The problem at this site is one of mixed chemistry: greasy and aromatic side chains lie among positively charged ones, so a binder has to bury the first without leaving the second unanswered. The target was At5g61220, a protein from the Brassicaceae; the sequence used may be only one of its domains.

Target sequence: MVSSSEVLSLCRALLRAGRQFPDYNIREYSKRRTLDGFRMNKNLTDPSKVTEAYAEAKKQLFVAERVLKVYLAYPPKTKNIMEVKLQ

The binder was a nanobody, numbered sequentially along the chain shown, not by an antibody scheme.

Starting binder: EVQLVESGGGLVQPGGSLRLSCAASGRLSNILVMGWYRQAPGKGRELVAGIDVKSGRTGYADSVKGRFTISRDNAKNTLYLQMNSLRPEDTAVYYCAFFVLDSPGSGYLFEEYWGQGTLVTVSS

On the target, I26, Y29, V63, V67, V70 and Y71 offered hydrophobic or aromatic surface, while R33, R66 and K69 brought positive charge and D23 and E56 negative charge. The starting nanobody was the first current lead. All structures and outcomes here were computed, not measured, and experiments might rank these variants differently.

## Variant 1: L32E + K54N + Y108S

In the starting binder, L32 (CDR1) lay against the target's I26, K54 (CDR2) formed a salt bridge with D23, and Y108 (CDR3) covered Q60 while its backbone hydrogen-bonded to R33. Three replacements were made together.

As a result of L32E + K54N + Y108S, predicted affinity was neither gained nor lost, and the lead stayed unchanged. E32 had only slight contact with I26, and N54 held nothing steadily. S108 kept the backbone bond to R33 and added a hydrogen bond to E56. That new polar contact may have offset some of the losses, but the three effects cannot be separated.

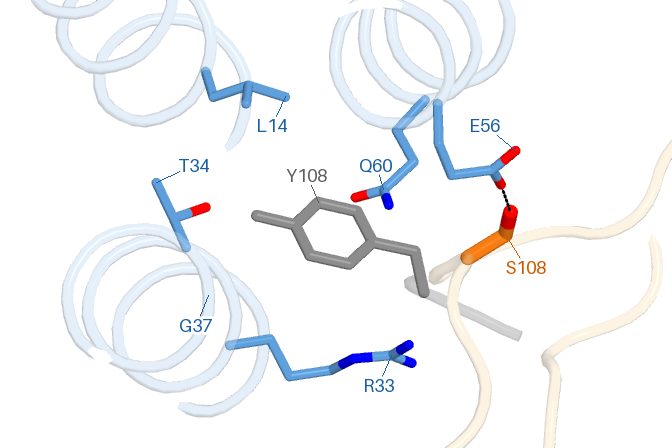
Close-up of Y108S, old side chain gray, new one orange and target residues blue, with L14, R33, T34, G37, E56 and Q60 drawn. Only one of the repeated predictions is pictured each time, with dashes for its possible hydrogen bonds; only those that persist from model to model count as bonds in the text.

## Variant 2: G107S

G107, in CDR3, sat at the edge of the interface, with only light contact to the target's R33. The replacement added a small polar side chain.

Should G107S be adopted, the model expected the target to be held equally tightly. The lead was kept. S107 touched R33 as lightly as glycine had, consistent with a small change at the rim.

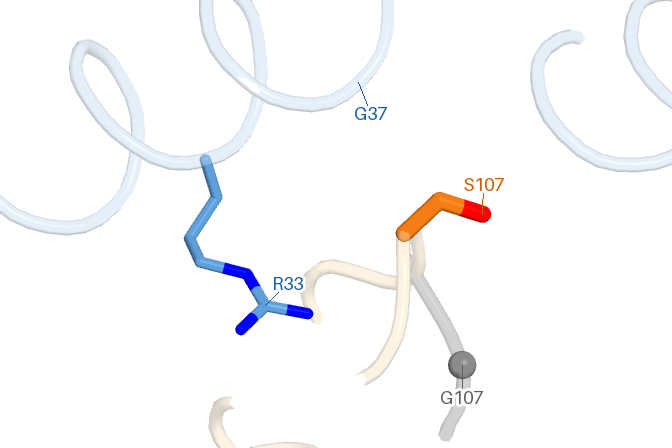
Close-up of G107S, with the old binder laid onto the new pose and target residues R33 and G37 drawn.

## Variant 3: L32Q + G59D + Y108T

L32 again started against the target's I26, and Y108 against Q60 with its backbone bonded to R33. G59 (CDR2) made marginal contact with A73 and Y74. All three became polar or charged replacements.

So, the L32Q + G59D + Y108T variant versus the current lead: the variant was predicted to bind more weakly, and it was set aside. The modelled pose was too uncertain to read new contacts. Losing the greasy L32 beside I26 may have contributed, though the trio hides each share.

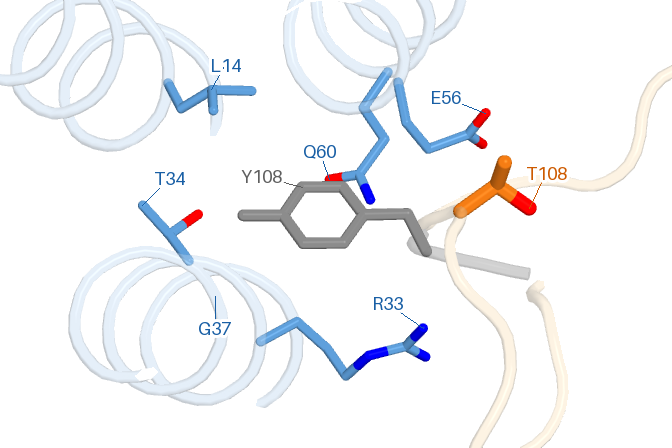
Close-up of Y108T, with target residues L14, R33, T34, G37, E56 and Q60 drawn.

## Variant 4: F99Y

F99, in CDR3, was buried against the target's V63, R66 and V67. The replacement kept the aromatic ring and added a hydroxyl.

The F99Y change was predicted to help binding, and it became the current lead. Y99 kept all three contacts, and the binder's Y37 now also reached R66. A ring with some polarity probably suits a spot where valines adjoin an arginine.

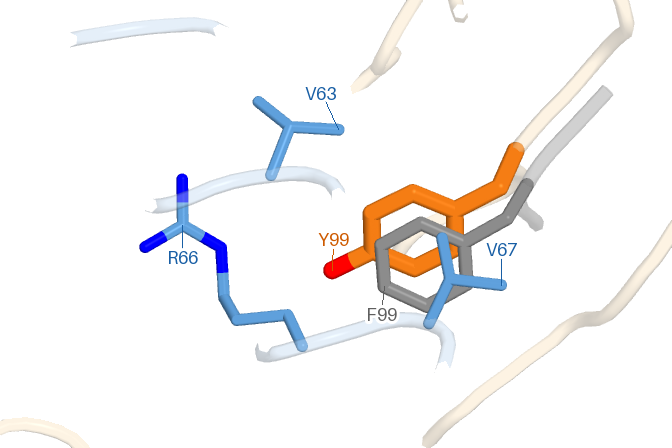
Close-up of F99Y, with target residues V63, R66 and V67 drawn.

## Variant 5: E112K

E112, near the end of CDR3, paired its negative charge with the target's R66 and also rested on V63. The replacement reversed that charge.

Once E112K was introduced, the predicted interaction between binder and target weakened greatly. The lead was retained. No trustworthy arrangement emerged for K112, but a lysine facing R66 would be expected to swap attraction for repulsion.

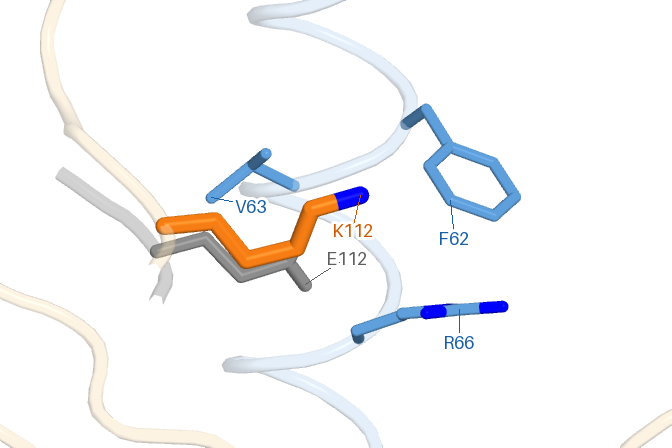
Close-up of E112K, with target residues F62, V63 and R66 drawn.

## Variant 6: V33L + L101W + F110N

These three positions were largely hydrophobic. V33 (CDR1) covered the target's V67, V70 and Y71; L101 (CDR3) covered I26 and Y29; F110 (CDR3) filled a space among F21, V63, A64 and V67, with its backbone bonded to Q60.

As a result of V33L + L101W + F110N, predicted affinity was lost by a wide margin, so none was carried forward. The new side chains could not be placed reliably. Putting polar asparagine among greasy residues is a plausible cause, but the other two replacements cannot be cleared.

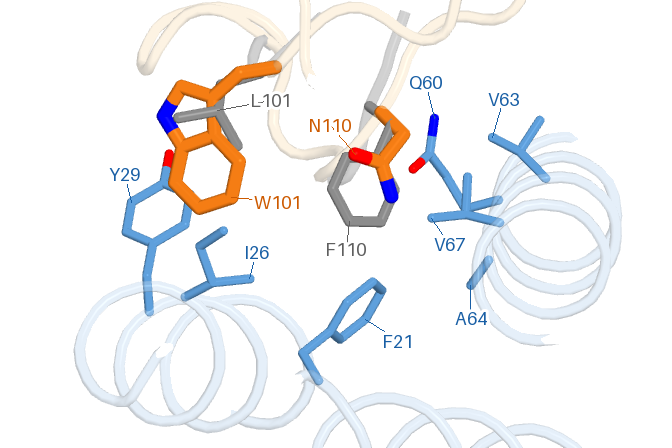
Close-up of F110N and L101W, with target residues F21, I26, Y29, Q60, V63, A64 and V67 drawn.

## Variant 7: Y99R

Y99, gained earlier, lay over the target's V63, R66 and V67. The replacement exchanged its ring for a long, positively charged chain.

Should Y99R be adopted, the target was expected to be held far more weakly. Y99 remained in the lead. R99 had no dependable modelled position; the likely reason is lost aromatic cover plus a second positive charge near R66.

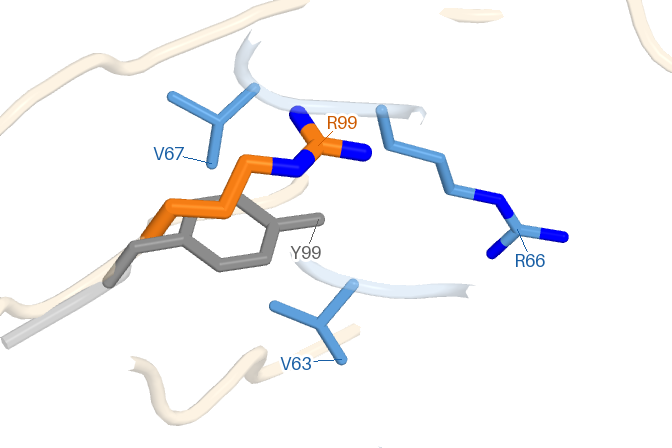
Close-up of Y99R, with target residues V63, R66 and V67 drawn.

## Variant 8: S106W

S106, in CDR3, brushed the target's R33 and little else. The replacement put a large aromatic side chain there.

So, the S106W variant versus the current lead: the two were predicted to bind the same, and the lead stood. W106 spread over V7, G37, F38, N41, A53 and A57 and hydrogen-bonded to the backbone of G37. Meanwhile, Y37 lost its contact with R66 and L109 its contact with Y29, which may have cancelled the gain.

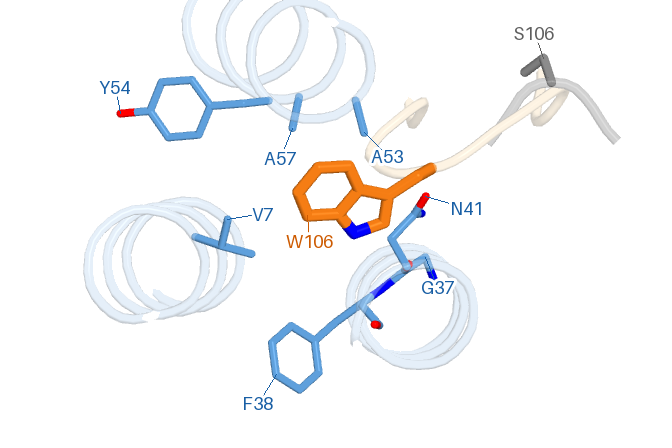
Close-up of S106W, with the old binder laid onto the new pose and target residues V7, G37, F38, N41, A53, Y54 and A57 drawn.

## Variant 9: L101F + S106E + G107S

L101 rested on the target's I26 and Y29, while S106 and G107 each touched R33 only lightly. The replacements brought a ring, a negative charge and a small polar group.

The L101F + S106E + G107S change was predicted to help binding, and all three became part of the current lead. F101 kept I26 and Y29, the binder's D102 now also met Y29, and E106 and S107 stayed only lightly in touch with R33. An aromatic ring beside Y29 and a negative charge near R33 both make chemical sense, but the credit cannot be divided.

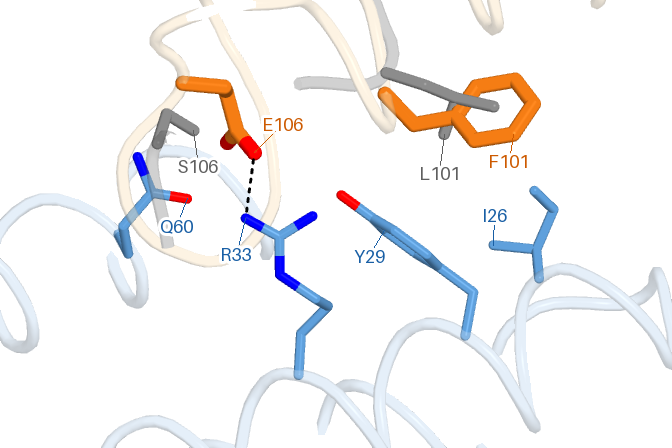
Close-up of L101F and S106E, with target residues I26, Y29, R33 and Q60 drawn.

## Variant 10: L32I

In this lead, L32 touched both I26 and Y71 of the target. The replacement was equally greasy and similar in size, but branched differently.

Once L32I was introduced, the interaction was predicted to weaken, and L32 was kept. I32 still met I26 but no longer Y71, and D102 lost its backbone bond to Y29. The lost contacts may account for the drop.

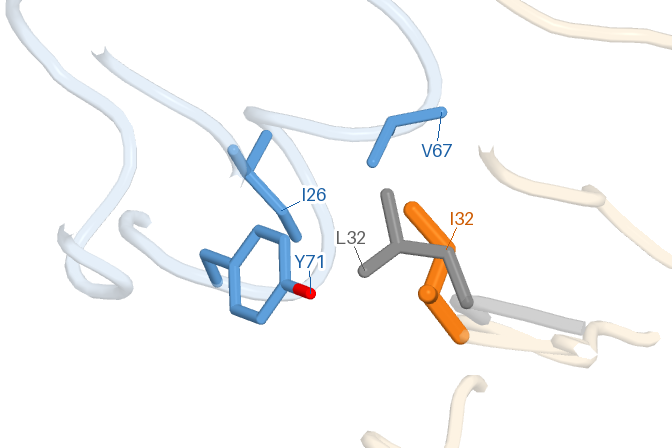
Close-up of L32I, with target residues I26, V67 and Y71 drawn.

## Variant 11: Y108I

Y108 now contacted the target's Q60. The replacement removed its ring and hydroxyl, leaving a smaller, greasy side chain.

As a result of Y108I, predicted affinity was neither gained nor lost, so Y108 stayed. I108 touched R33, E56, A57 and Q60, and its backbone bonded to R33. These extra contacts brought no predicted benefit, perhaps because much of that surface is polar.

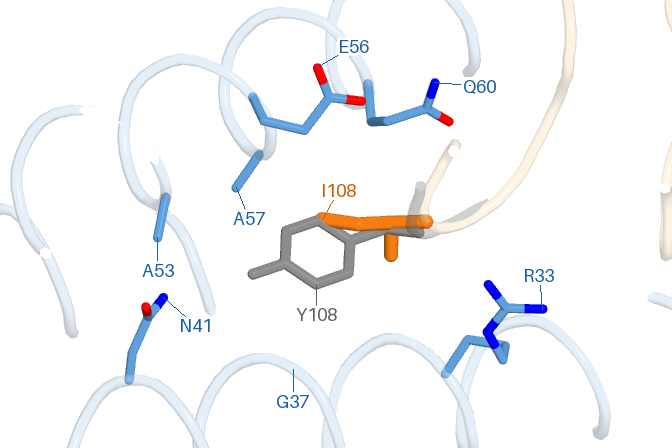
Close-up of Y108I, with target residues R33, G37, N41, A53, E56, A57 and Q60 drawn.

## Variant 12: F101Y

F101 lay against the target's I26 and Y29. The replacement added a hydroxyl to the same ring.

Should F101Y be adopted, the target was expected to be held equally tightly, and F101 was retained. Y101 kept both contacts, and L109 regained Y29. The shared ring probably matters more here than the hydroxyl.

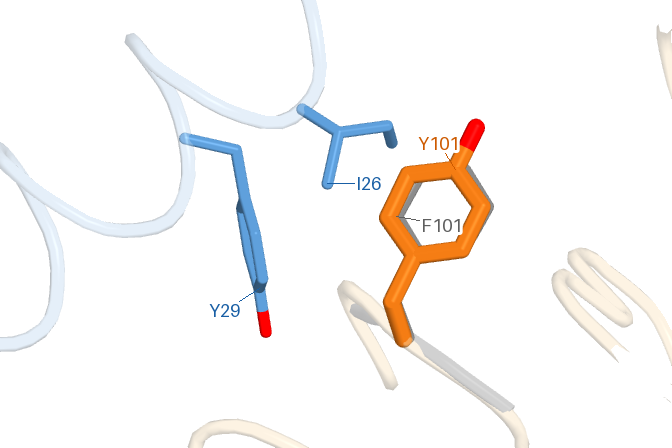
Close-up of F101Y, with target residues I26 and Y29 drawn.

## Variant 13: S107D

S107 was in light contact with the target's R33. The replacement introduced a negative charge.

So, the S107D variant versus the current lead: the variant was predicted to bind far more weakly, and S107 remained. D107 gained a backbone hydrogen bond to R33, while D102 lost its contact with Y29. An acid near an arginine would ordinarily seem favorable, so the contacts do not explain so large a drop.

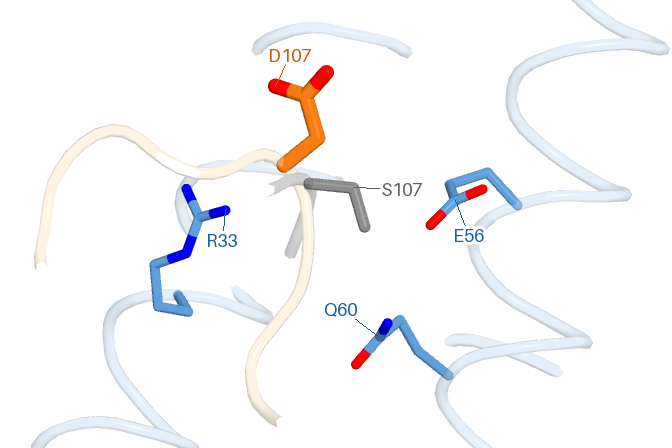
Close-up of S107D, with target residues R33, E56 and Q60 drawn.

## Variant 14: D52E

D52, in CDR2, hydrogen-bonded to the target's Y71, touched Y71 and Y74, and made a backbone bond to Y74. The replacement lengthened the side chain but kept its charge.

The D52E change was predicted to be neutral for binding, and D52 was kept. E52 preserved the hydrogen bond and contact with Y71 but lost those with Y74. Keeping the acid near Y71 may have been enough.

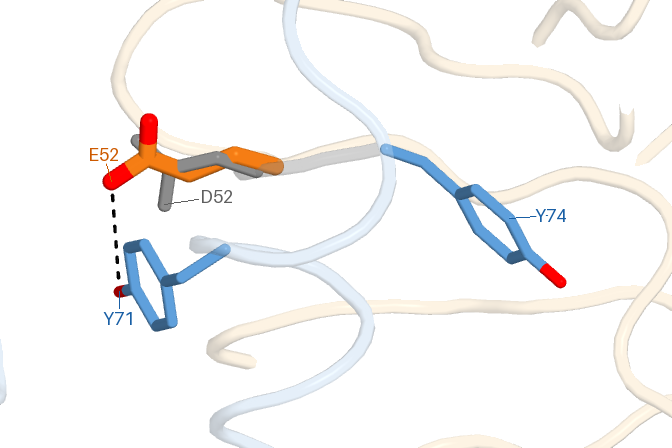
Close-up of D52E, with target residues Y71 and Y74 drawn.

## Variant 15: L32P + G50L + R57K

L32 touched the target's I26 and Y71, and G50 (CDR2) lightly met V70 and Y74. R57 (CDR2) covered Y74 and K77, with a backbone bond to Y74, but brought its positive charge close to that of K77.

Once L32P + G50L + R57K was introduced, the predicted interaction weakened severely, and the lead was unchanged. No new contacts could be read with confidence. R57K left the positive charge in place, while proline and a bulkier residue at 50 may have disturbed the loops; the shares are unknown.

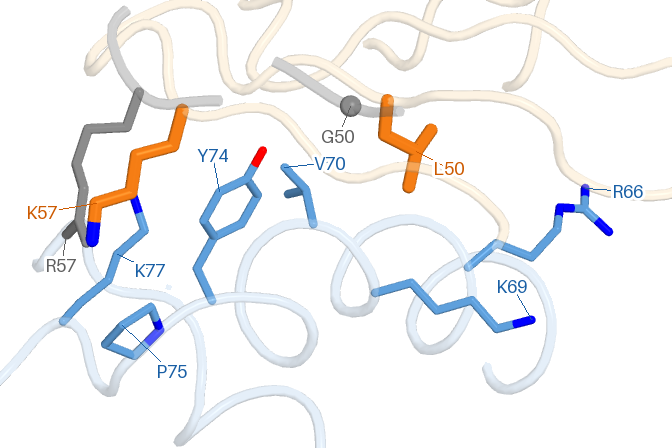
Close-up of R57K and G50L, with target residues R66, K69, V70, Y74, P75 and K77 drawn.

## Variant 16: R57Y

R57 still covered the target's Y74 and K77, its charge close to K77's. The replacement traded that charge for an aromatic ring.

As a result of R57Y, predicted affinity was gained, and Y57 entered the lead. Y57 rested on Y71 and P76, and its side chain hydrogen-bonded to the backbone of Y71. Removing a like charge and adding an aromatic surface probably both suited this patch.

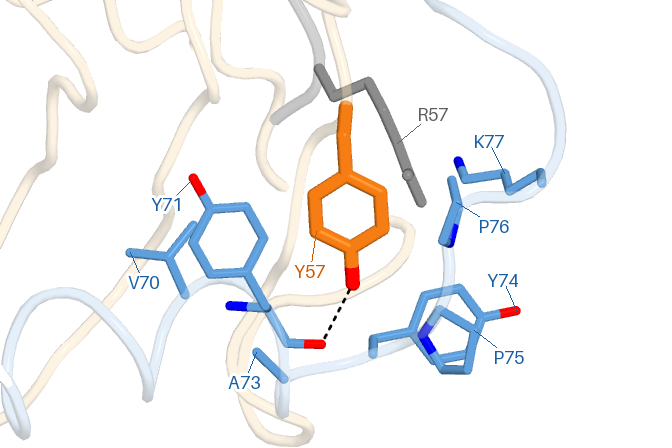
Close-up of R57Y, with target residues V70, Y71, A73, Y74, P75, P76 and K77 drawn.

## The final design

The last variant was the overall best. It combined R57Y, F99Y, L101F, S106E and G107S, and was predicted to bind far more tightly than the starting nanobody, with moderate confidence in its modelled interface.

Final binder: EVQLVESGGGLVQPGGSLRLSCAASGRLSNILVMGWYRQAPGKGRELVAGIDVKSGYTGYADSVKGRFTISRDNAKNTLYLQMNSLRPEDTAVYYCAFYVFDSPGESYLFEEYWGQGTLVTVSS

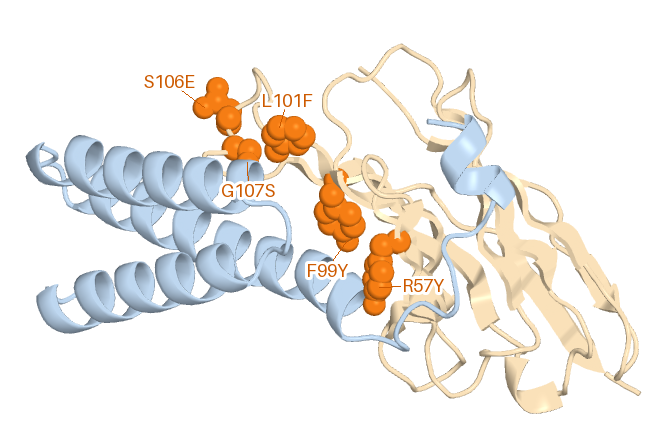
The whole final complex, target pale blue and binder pale orange, with the side chains that differ from the start as orange spheres.

## What this target wants from a binder

The predictions favor an aromatic, uncharged residue at binder position 99, over the target's V63 and V67: tyrosine surpassed phenylalanine, and arginine was very poor. At 112, they favor an acid to pair with R66, since lysine cost a great deal. At 57, tyrosine beside Y71 and P76 was preferred to arginine near K77.

Position 101 accepted phenylalanine or tyrosine equally against I26 and Y29; the step from leucine was tested only in company. Leucine at 32 was better than isoleucine, while its polar replacements were tried only in groups. V33 and F110 appear to supply useful greasy contact, though neither was tested alone. Either acid served at 52.

Position 108 looked tolerant, with isoleucine matching tyrosine. At 107, serine was acceptable and aspartate strongly disfavored, for reasons the contacts leave open. At 106, a large tryptophan brought no gain, and glutamate's own contribution remains unresolved. Above all, the predictions advise against adding positive charge near R66, and against assuming that more contacts mean tighter binding.